The starting design is an antibody Fv that sits against a largely helical face of its target, a bacterial stress-response A/B barrel domain-containing protein.

Starting design: VH: QVQLQESGPGLVKPSQTLSLTCSFSGFSLSTYDNGFGWIRQPSGKGLEWLAYIISEEVASYNPSLKSRLTISKDTSKNQVSLKITSVTAADTAVYFCARFYSGTIDYWGQGTLVTVSS VL: DIQMTQSTSSLSASVGDRVTITCRASQRIDDAIAWYQQKPGKAVKLLIYYAPPSDSGVPSRFSGSGSGTDYTLTISSLQQEDFATYFCQQYSSESVTFGQGTKLEIK

Target: MIMKRRAYLKTLLAAGAAVPVAAQKAAPKNPIVLYVDMQVAPAKEADLLRMFHNDFLPTAKKHEGFIDLKIVKLRTALQGAAPAGMNYRFQLTFASEELRQKWIASPDHARVWPPMEATMLDTKKYTVLLCDAV

Folding the sequences together gives this model.
Amino acid sequence: MIMKRRAYLKTLLAAGAAVPVAAQKAAPKNPIVLYVDMQVAPAKEADLLRMFHNDFLPTAKKHEGFIDLKIVKLRTALQGAAPAGMNYRFQLTFASEELRQKWIASPDHARVWPPMEATMLDTKKYTVLLCDAV
Amino acid sequence: QVQLQESGPGLVKPSQTLSLTCSFSGFSLSTYDNGFGWIRQPSGKGLEWLAYIISEEVASYNPSLKSRLTISKDTSKNQVSLKITSVTAADTAVYFCARFYSGTIDYWGQGTLVTVSS
Amino acid sequence: DIQMTQSTSSLSASVGDRVTITCRASQRIDDAIAWYQQKPGKAVKLLIYYAPPSDSGVPSRFSGSGSGTDYTLTISSLQQEDFATYFCQQYSSESVTFGQGTKLEIK
């Protein structure tokens, strides 16, 4: 795994010696796709969808790196098993993981995510998958 | 099942740098989206947030202290570290490692006392 | 920074009492508040943030309420294990701040 080394470049330039230029460049960042597999309480499905469309989605769109966000309802598992109790999937695409982490650290996210999380049957045991777009 | 264990020097002399380490275990990629950080409590006083870090590149600092604070995360060791430079008696406190989730703190370590004294 | 104020530093009560602990923010925080319980020798425990799910492990006698700048933690029927110090915390901004704490003591 290649780490980013911005401070290292400054040091190398000060020395004036032959330096490993490859160590100065950040690796290209691929877009990411995040999947959240939700177990939404049946009585709270309407609240989830209202909060998603009216607040969460518009708020997320304002953040640097946002590409796309969808929520889908599971109709059926055509092959294999869906995660136990899953009824919705939240799919988020960001330009990089670094930008997504800035989004989840923001006051905006702290405001809009907990109400959506609270619609789930178990707020500590839902699945989150971080994927690279390839 | 998340466990947080603070490690620190106990005693630090004024003007030195205070270094703290938090080892965390029992968490998985599901805790990846949330930060780890530090809160302190002087004896008989309230809680003061210091910093948290989500990734090696994304951190947040208490603005009143940020010129003296450096937080870092070593994902290979499951450790978060905090440095506080130029300490004074005002930095004497119990220091807690914590997991931050959606702006709140859902797991706290037991705390480690650091005394700044000559 | 958003300042959080708990005007009562200490409160005496008996088992079975209904207890309220108040917290005021210096500006609107739009329900971005959490409550913590601290006992000597034990890790600090998160009690309440936004509406927790029914199986959070927090006893149902604890509830939070309020809006805008004024918030309360209520313990509907105080139990022996509830004697502790309680802190509020805002998470409305990037800067995390706490109230100074309210110590709940045996009357």
């Amino acid at each position: 795994m290649i780490m980013k080394r911005r401070a290292y470049l400054k040091t190398l330039l000060a020395a004036g010696a032959a330096v490993p230029v490859a160590a100065q460049k950040a690796a290209p960042k691929n877009p990411i796709v995040l999947y959240v597999d939700m177990q939404v309480a049946p009585a709270k499905e309407a609240d989830l969808l209202r909060m998603f469309h009216n607040d969460f989605l518009p708020t997320a769109k304002k953040h640097e790196g946002f590409i796309d966000l969808k929520i889908v309802k599971l109709r059926t598992a055509l092959q294999g098993a869906a995660p136990a109790g899953m009824n919705y999937r939240f799919q988020l695409t960001f330009a990089s993981e670094e930008l997504r982490q800035k989004w989840i650290a923001s006051p905006d996210h702290a405001r809009v995510w907990p109400p959506m999380e609270a619609t789930m049957l178990d707020t500590k045991k839902y699945t989150v998958l971080l994927c690279d777009a390839v | 099942q998340v466990q947080l264990q603070e490690s620190g020097p106990g005693l630090v002399k004024p003007s030195q740098t205070l270094s703290l380490t938090c080892s965390f275990s029992g968490f998985s990629l599901s805790t990846y989206d949330n930060g780890f950080g530090w809160i302190r409590q002087p004896s008989g006083k309230g809680l003061e947030w210091l910093a948290y870090i989500i990734s090696e590149e994304v951190a947040s600092y208490n603005p009143s202290l940020k010129s003296r604070l450096t937080i870092s995360k070593d994902t290979s060791k499951n450790q978060v570290s905090l440095k506080i430079t130029s300490v004074t008696a005002a930095d004497t406190a119990v220091y807690f490692c914590a997991r931050f989730y959606s702006g709140t703190i859902d797991y706290w370590g037991q705390g480690t006392l650091v005394t700044v004294s000559s | 920074d958003i300042q959080m104020t708990q005007s009562t530093s200490s409160l005496s009560a008996s088992v079975g009492d209904r207890v309220t602990i108040t917290c005021r923010a210096s500006q609107r925080i739009d329900d971005a508040i959490a409550w913590y319980q601290q006992k000597p020798g034990k890790a600090v425990k998160l009690l309440i943030y936004y509406a927790p799910p029914s199986d959070s492990g927090v006893p149902s006698r604890f509830s939070g309420s309020g809006s805008g700048t004024d918030y309360t933690l209520t313990i509907s029927s105080l139990q022996q294990e509830d004697f502790a110090t309680y802190f509020c915390q805002q998470y409305s901004s990037e800067s995390v701040t706490f109230g100074q704490g309210t110590k709940l003591e045996i009357k």

Binder residues are marked HC (heavy chain) or LC (light chain), unmarked residues are the target's, and numbering is sequential along each chain. Every structure and binding outcome here is a computer prediction, not a measurement.

In CDR-H2, HC Ile54 and Val58 lie along the helix bearing Gln101, to which HC Ser55 hydrogen-bonds. HC Asp33 pairs with Arg100, HC Tyr101 reaches Glu117, and the light chain covers Pro107, Ala110, Pro114 and Pro115. This design is our first incumbent, meaning the best so far.

Were the binder to carry HC tyrosine 32 to histidine and HC serine 55 to arginine, how would it fare?

Result: Likely worse than the incumbent. HC Tyr32 offers a hydrogen bond to Glu97 and contact with Leu130, and HC Ser55 its bond to Gln101. The mutant cannot be placed reliably, and either change could be responsible.

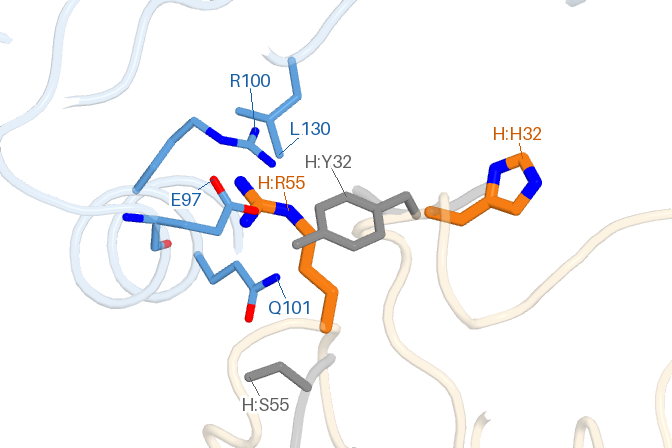
HC tyrosine 32 to histidine and serine 55 to arginine, overlaid on the earlier pose, with old side chains gray, new ones orange, and target Glu97, Arg100, Gln101 and Leu130 blue. These views use one predicted model apiece and draw its polar contacts as dashes; only those that persist from model to model count as bonds in the text.

So if I introduce HC aspartate 33 to glutamine, does binding go down?

Result: No, predicted binding rises sharply, and this becomes the incumbent. The CDR-H1 residue trades its Arg100 salt bridge and Ile104 contact for packing against Val128, on a strand. HC Tyr32 leaves Leu130 and HC Tyr52 loses its bond to the Ala105 backbone, but a close approach of negative charges, HC Glu57 and Glu98, also disappears. Perhaps that relief, and the easier burial of a neutral amide, outweigh the losses.

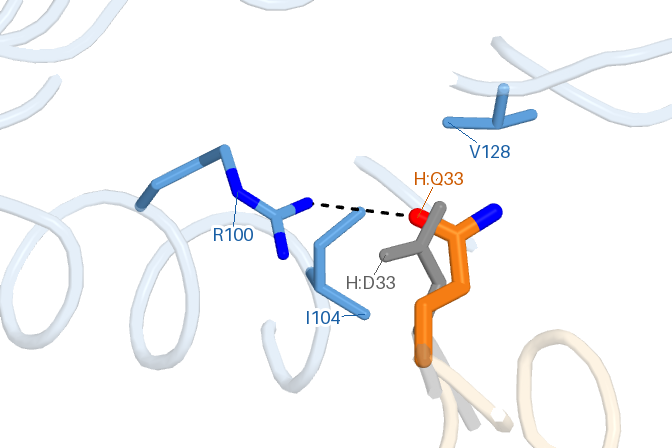
HC aspartate 33 to glutamine, with Arg100, Ile104 and Val128.

A quick check on LC tyrosine 50 to glutamate with LC aspartate 55 to tyrosine: gain, loss, or wash?

Result: A large predicted loss, with no dependable pose. In the incumbent's CDR-L2, LC Tyr50 covers Pro114, Pro115 and Ala118, while LC Asp55 sits near the similarly charged Asp122. A carboxylate may suit that nonpolar patch poorly, though the two changes cannot be separated.

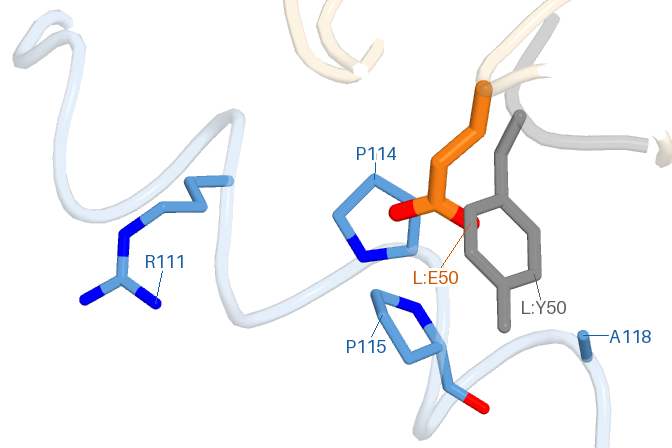
LC tyrosine 50 to glutamate, overlaid on the earlier pose, with Arg111, Pro114, Pro115 and Ala118.

Which direction does binding move with HC isoleucine 54 to arginine and LC tyrosine 50 to valine?

Result: Steeply downward in the prediction. Two nonpolar contacts are altered at once: HC Ile54 against Gln101, Ile104 and Ala105, and LC Tyr50 against the prolines. No trustworthy structure emerges, and we cannot divide the blame.

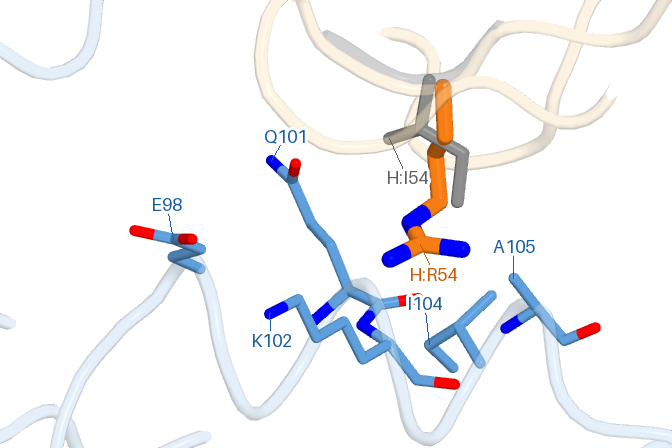
HC isoleucine 54 to arginine, overlaid on the earlier pose, with Gln101, Ile104 and Ala105.

How would the binder fare with HC serine 102 to alanine?

Result: Likely on par with the incumbent, which stays. This CDR-H3 serine only grazes His109, Ala110, Trp113 and Pro114. Alanine settles against Ala110 and Pro114, but LC Tyr49 loses its own contact with Pro114, so the effects may cancel.

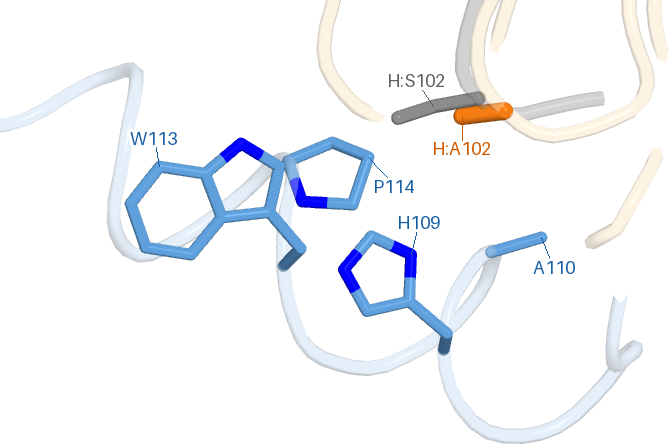
HC serine 102 to alanine, with His109, Ala110, Trp113 and Pro114.

If I introduce HC tyrosine 101 to lysine, does binding go down?

Result: No, it is predicted to go up, and we carry the lysine forward. A hydrogen bond and packing between CDR-H3 and Glu117 give way to a salt bridge, suggesting that this acid prefers a positive partner. The close approach of LC Asp55 to Asp122 also goes, which may help.

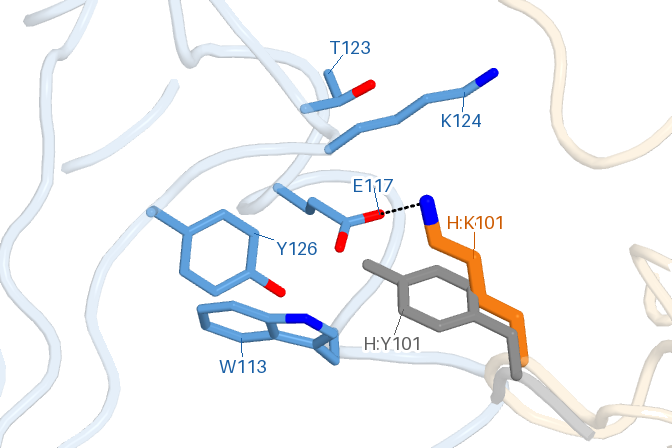
HC tyrosine 101 to lysine, with Trp113, Glu117 and Tyr126.

Now LC serine 92 to valine: gain, loss, or wash?

Result: A predicted loss. Serine just brushes Pro107, whereas valine rests against Arg111. The contacts do not explain the drop, but notice that added packing need not mean improvement.

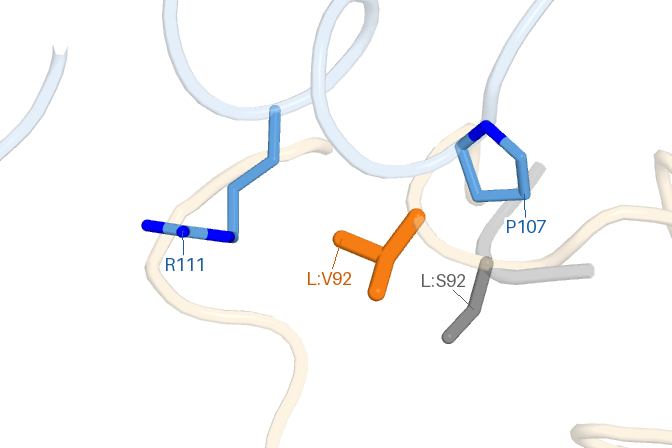
LC serine 92 to valine, with Pro107 and Arg111.

Which way does binding move with HC valine 58 to threonine?

Result: Downward, as modelled. Threonine keeps valine's contacts with Gln101 and Lys102 and adds a hydrogen bond to Gln101. The shapes are nearly identical, so the new bond may fail to repay the cost of taking a hydroxyl out of water.

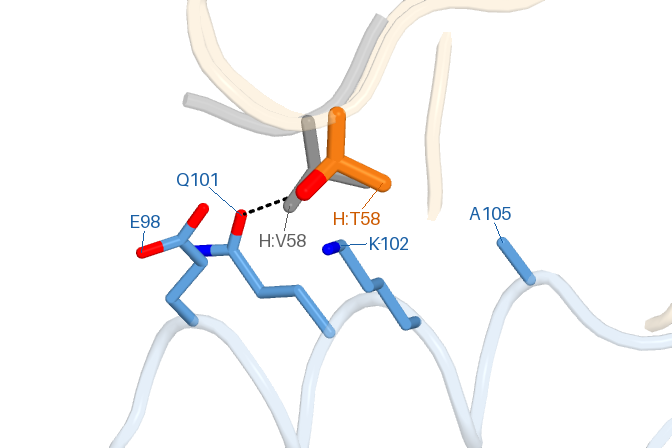
HC valine 58 to threonine, with Glu98, Gln101 and Lys102.

Were the binder to carry HC valine 58 to isoleucine, how would it compare?

Result: Likely worse than the incumbent. Isoleucine holds Lys102 but loses Gln101, and the binder shifts, parting HC Ile54 from Ala105 and HC Glu57 from Glu98. One extra carbon seems to be more than this spot accommodates.

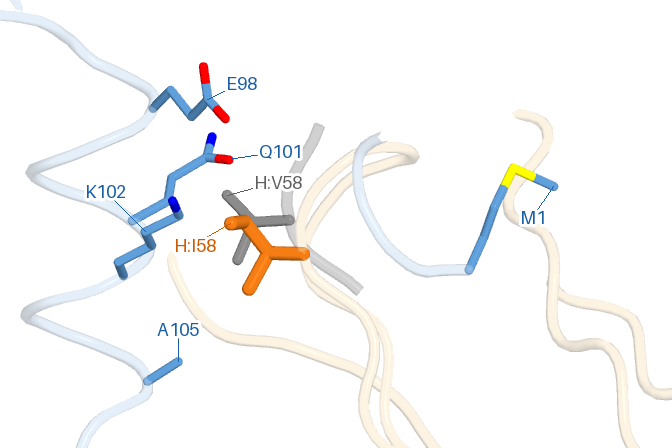
HC valine 58 to isoleucine, with Glu98, Gln101, Lys102 and Ala105.

So if I introduce HC glycine 35 to glutamine and HC glutamate 57 to lysine, does binding go down?

Result: Yes, predicted binding drops heavily, and the pose becomes uncertain. In the incumbent, HC Gly35 has no lasting target contact and HC Glu57 leans on Glu98. Lysine beside an acid looks attractive, but it arrives with a glutamine that might crowd the antibody's own structure, so its separate effect is unknown.

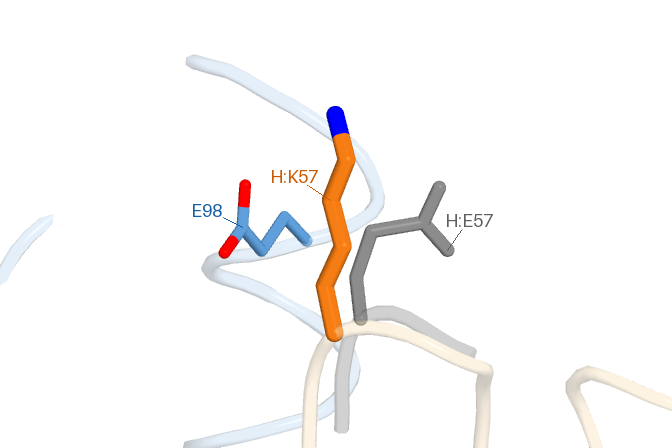
HC glutamate 57 to lysine, overlaid on the earlier pose, with Glu98.

A quick check on HC serine 55 to aspartate: gain, loss, or wash?

Result: A large computed loss, without a convincing pose. Serine's small hydroxyl hydrogen-bonds to Gln101. Aspartate is bulkier and charged, and plausibly cannot reproduce that fit.

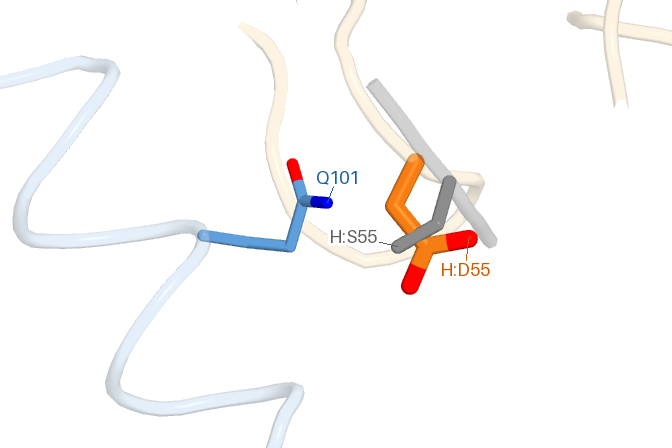
HC serine 55 to aspartate, overlaid on the earlier pose, with Gln101.

Which direction does binding move with HC asparagine 34 to leucine?

Result: Far downward, by prediction. Asparagine hardly reaches Ile104, and leucine makes no consistent contact. Yet the binder moves: HC Gln33 leaves Val128, while HC Tyr32 meets the target's Leu34, Ile104 and Val128. The asparagine may matter because it shapes CDR-H1.

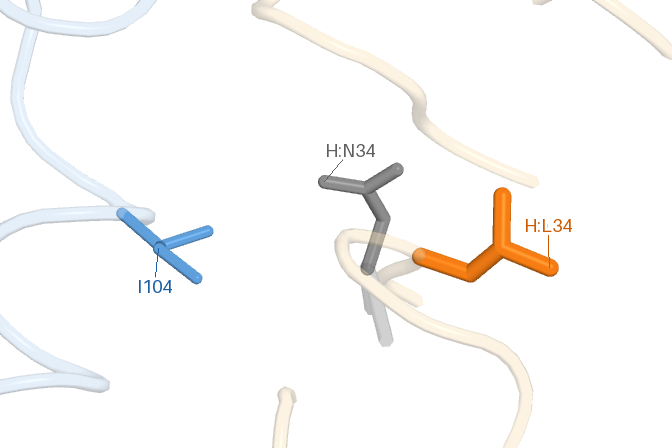
HC asparagine 34 to leucine, with Ile104.

How would a mutant carrying LC glutamate 94 to valine fare?

Result: Likely level with the incumbent, so the glutamate stays. Both side chains lie against Pro107, a contact that apparently needs no charge.

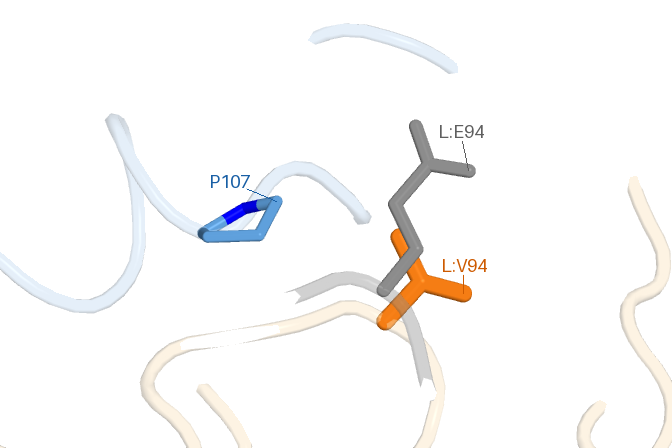
LC glutamate 94 to valine, with Pro107.

If I introduce LC tyrosine 50 to threonine, does binding go down?

Result: No, it is expected to hold about steady, and the tyrosine stays. Coverage of Pro114, Pro115 and Ala118 shrinks to a faint touch on Pro114. Meanwhile LC Asp55 gains a hydrogen bond to Thr123, which may compensate.

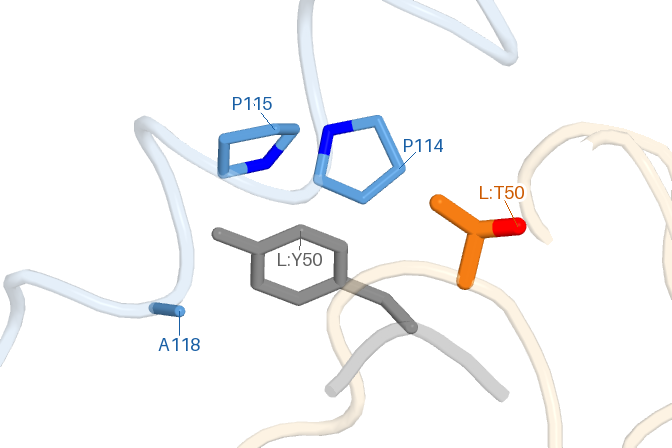
LC tyrosine 50 to threonine, with Pro114, Pro115 and Ala118.

Now HC serine 55 to leucine: gain, loss, or wash?

Result: A large predicted loss, and the mutant finds no reliable placement. Leucine's side chain cannot hydrogen-bond to Gln101. Since aspartate also fares badly, the position seems to want something small, neutral and polar.

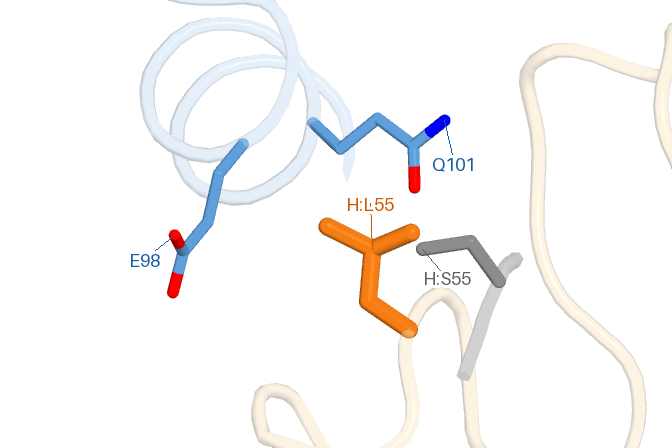
HC serine 55 to leucine, overlaid on the earlier pose, with Glu98 and Gln101.

Which way does binding move with HC isoleucine 54 to serine?

Result: Sharply downward, as computed, leaving the pose unresolved. Isoleucine spans Gln101, Ile104 and Ala105, and serine is probably too short and polar to cover them. Here the change stands alone, so we can attribute the loss to this position.

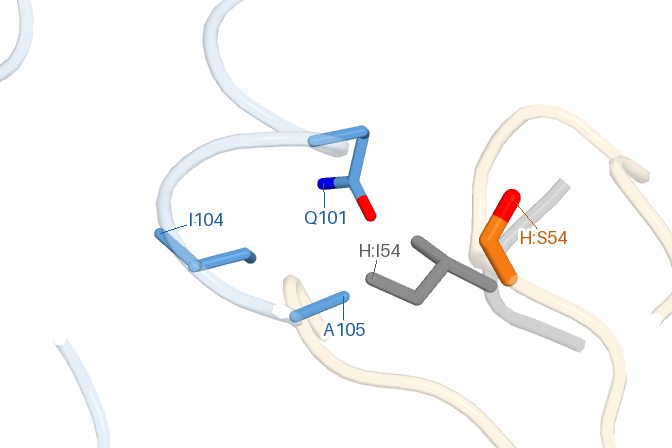
HC isoleucine 54 to serine, overlaid on the earlier pose, with Gln101, Ile104 and Ala105.

Were the binder to carry HC serine 102 to aspartate and LC alanine 32 to leucine, how would it fare?

Result: Likely better than the incumbent, and both changes are kept. Where serine contacts Pro114, aspartate contacts both Ala110 and Pro114 and hydrogen-bonds to His109. In CDR-L1, leucine reaches Arg111, where alanine has no stable contact. These additions apparently outweigh placing an acid near Glu117 and parting HC Ile54 from Ala105, though neither change can take the credit alone.

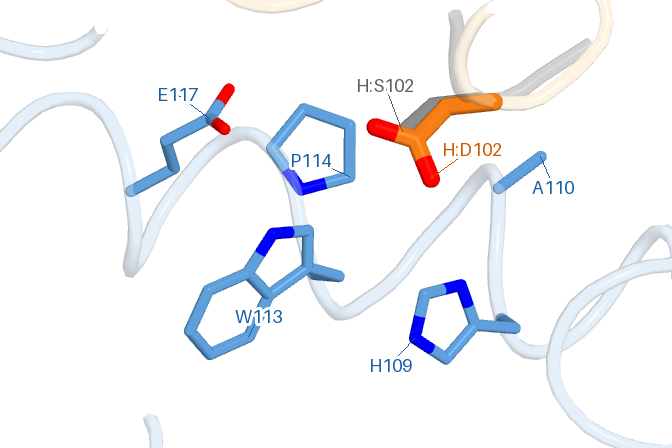
HC serine 102 to aspartate, with His109, Ala110, Pro114 and Glu117.

That mutant is the best design overall, with a confidently modelled interface and predicted binding far better than the start's. It carries HC aspartate 33 to glutamine, HC tyrosine 101 to lysine, HC serine 102 to aspartate and LC alanine 32 to leucine.

Final design: VH: QVQLQESGPGLVKPSQTLSLTCSFSGFSLSTYQNGFGWIRQPSGKGLEWLAYIISEEVASYNPSLKSRLTISKDTSKNQVSLKITSVTAADTAVYFCARFKDGTIDYWGQGTLVTVSS VL: DIQMTQSTSSLSASVGDRVTITCRASQRIDDLIAWYQQKPGKAVKLLIYYAPPSDSGVPSRFSGSGSGTDYTLTISSLQQEDFATYFCQQYSSESVTFGQGTKLEIK

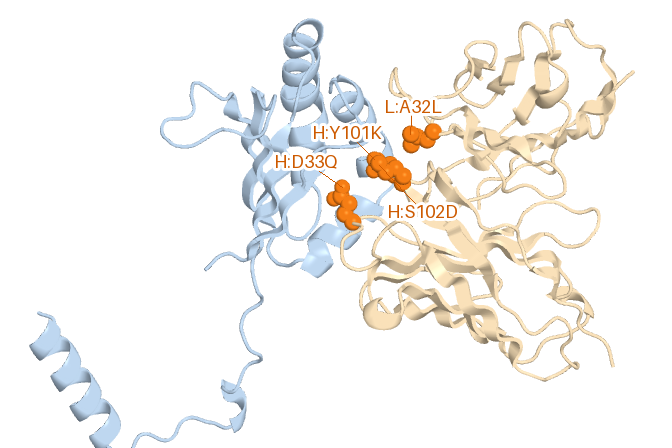
The whole final complex, with the target pale blue, the binder pale orange and side chains that differ from the start as orange spheres.

So what does this target want from a binder? The predictions favor a closely fitted CDR-H2 on the helix around Gln101: a hydrophobic isoleucine at HC 54, a small hydrogen-bonding serine at HC 55, and a compact valine at HC 58. They favor a positive charge at HC 101, facing Glu117. They also prefer glutamine to aspartate at HC 33, although its Val128 contact does not persist in the final interface.

Around His109 and Arg111, they favor HC Asp102 and LC Leu32 as a pair. The light chain also covers Ala110, Pro114 and Pro115, with some latitude: threonine is tolerated at LC 50, as is valine at LC 94.

The same predictions argue against bulk or charge at HC 55, a small polar residue at HC 54, a larger or more polar one at HC 58, and valine at LC 92. They also warn against leucine in place of HC Asn34, which scarcely meets the target yet appears to hold its neighbors in position.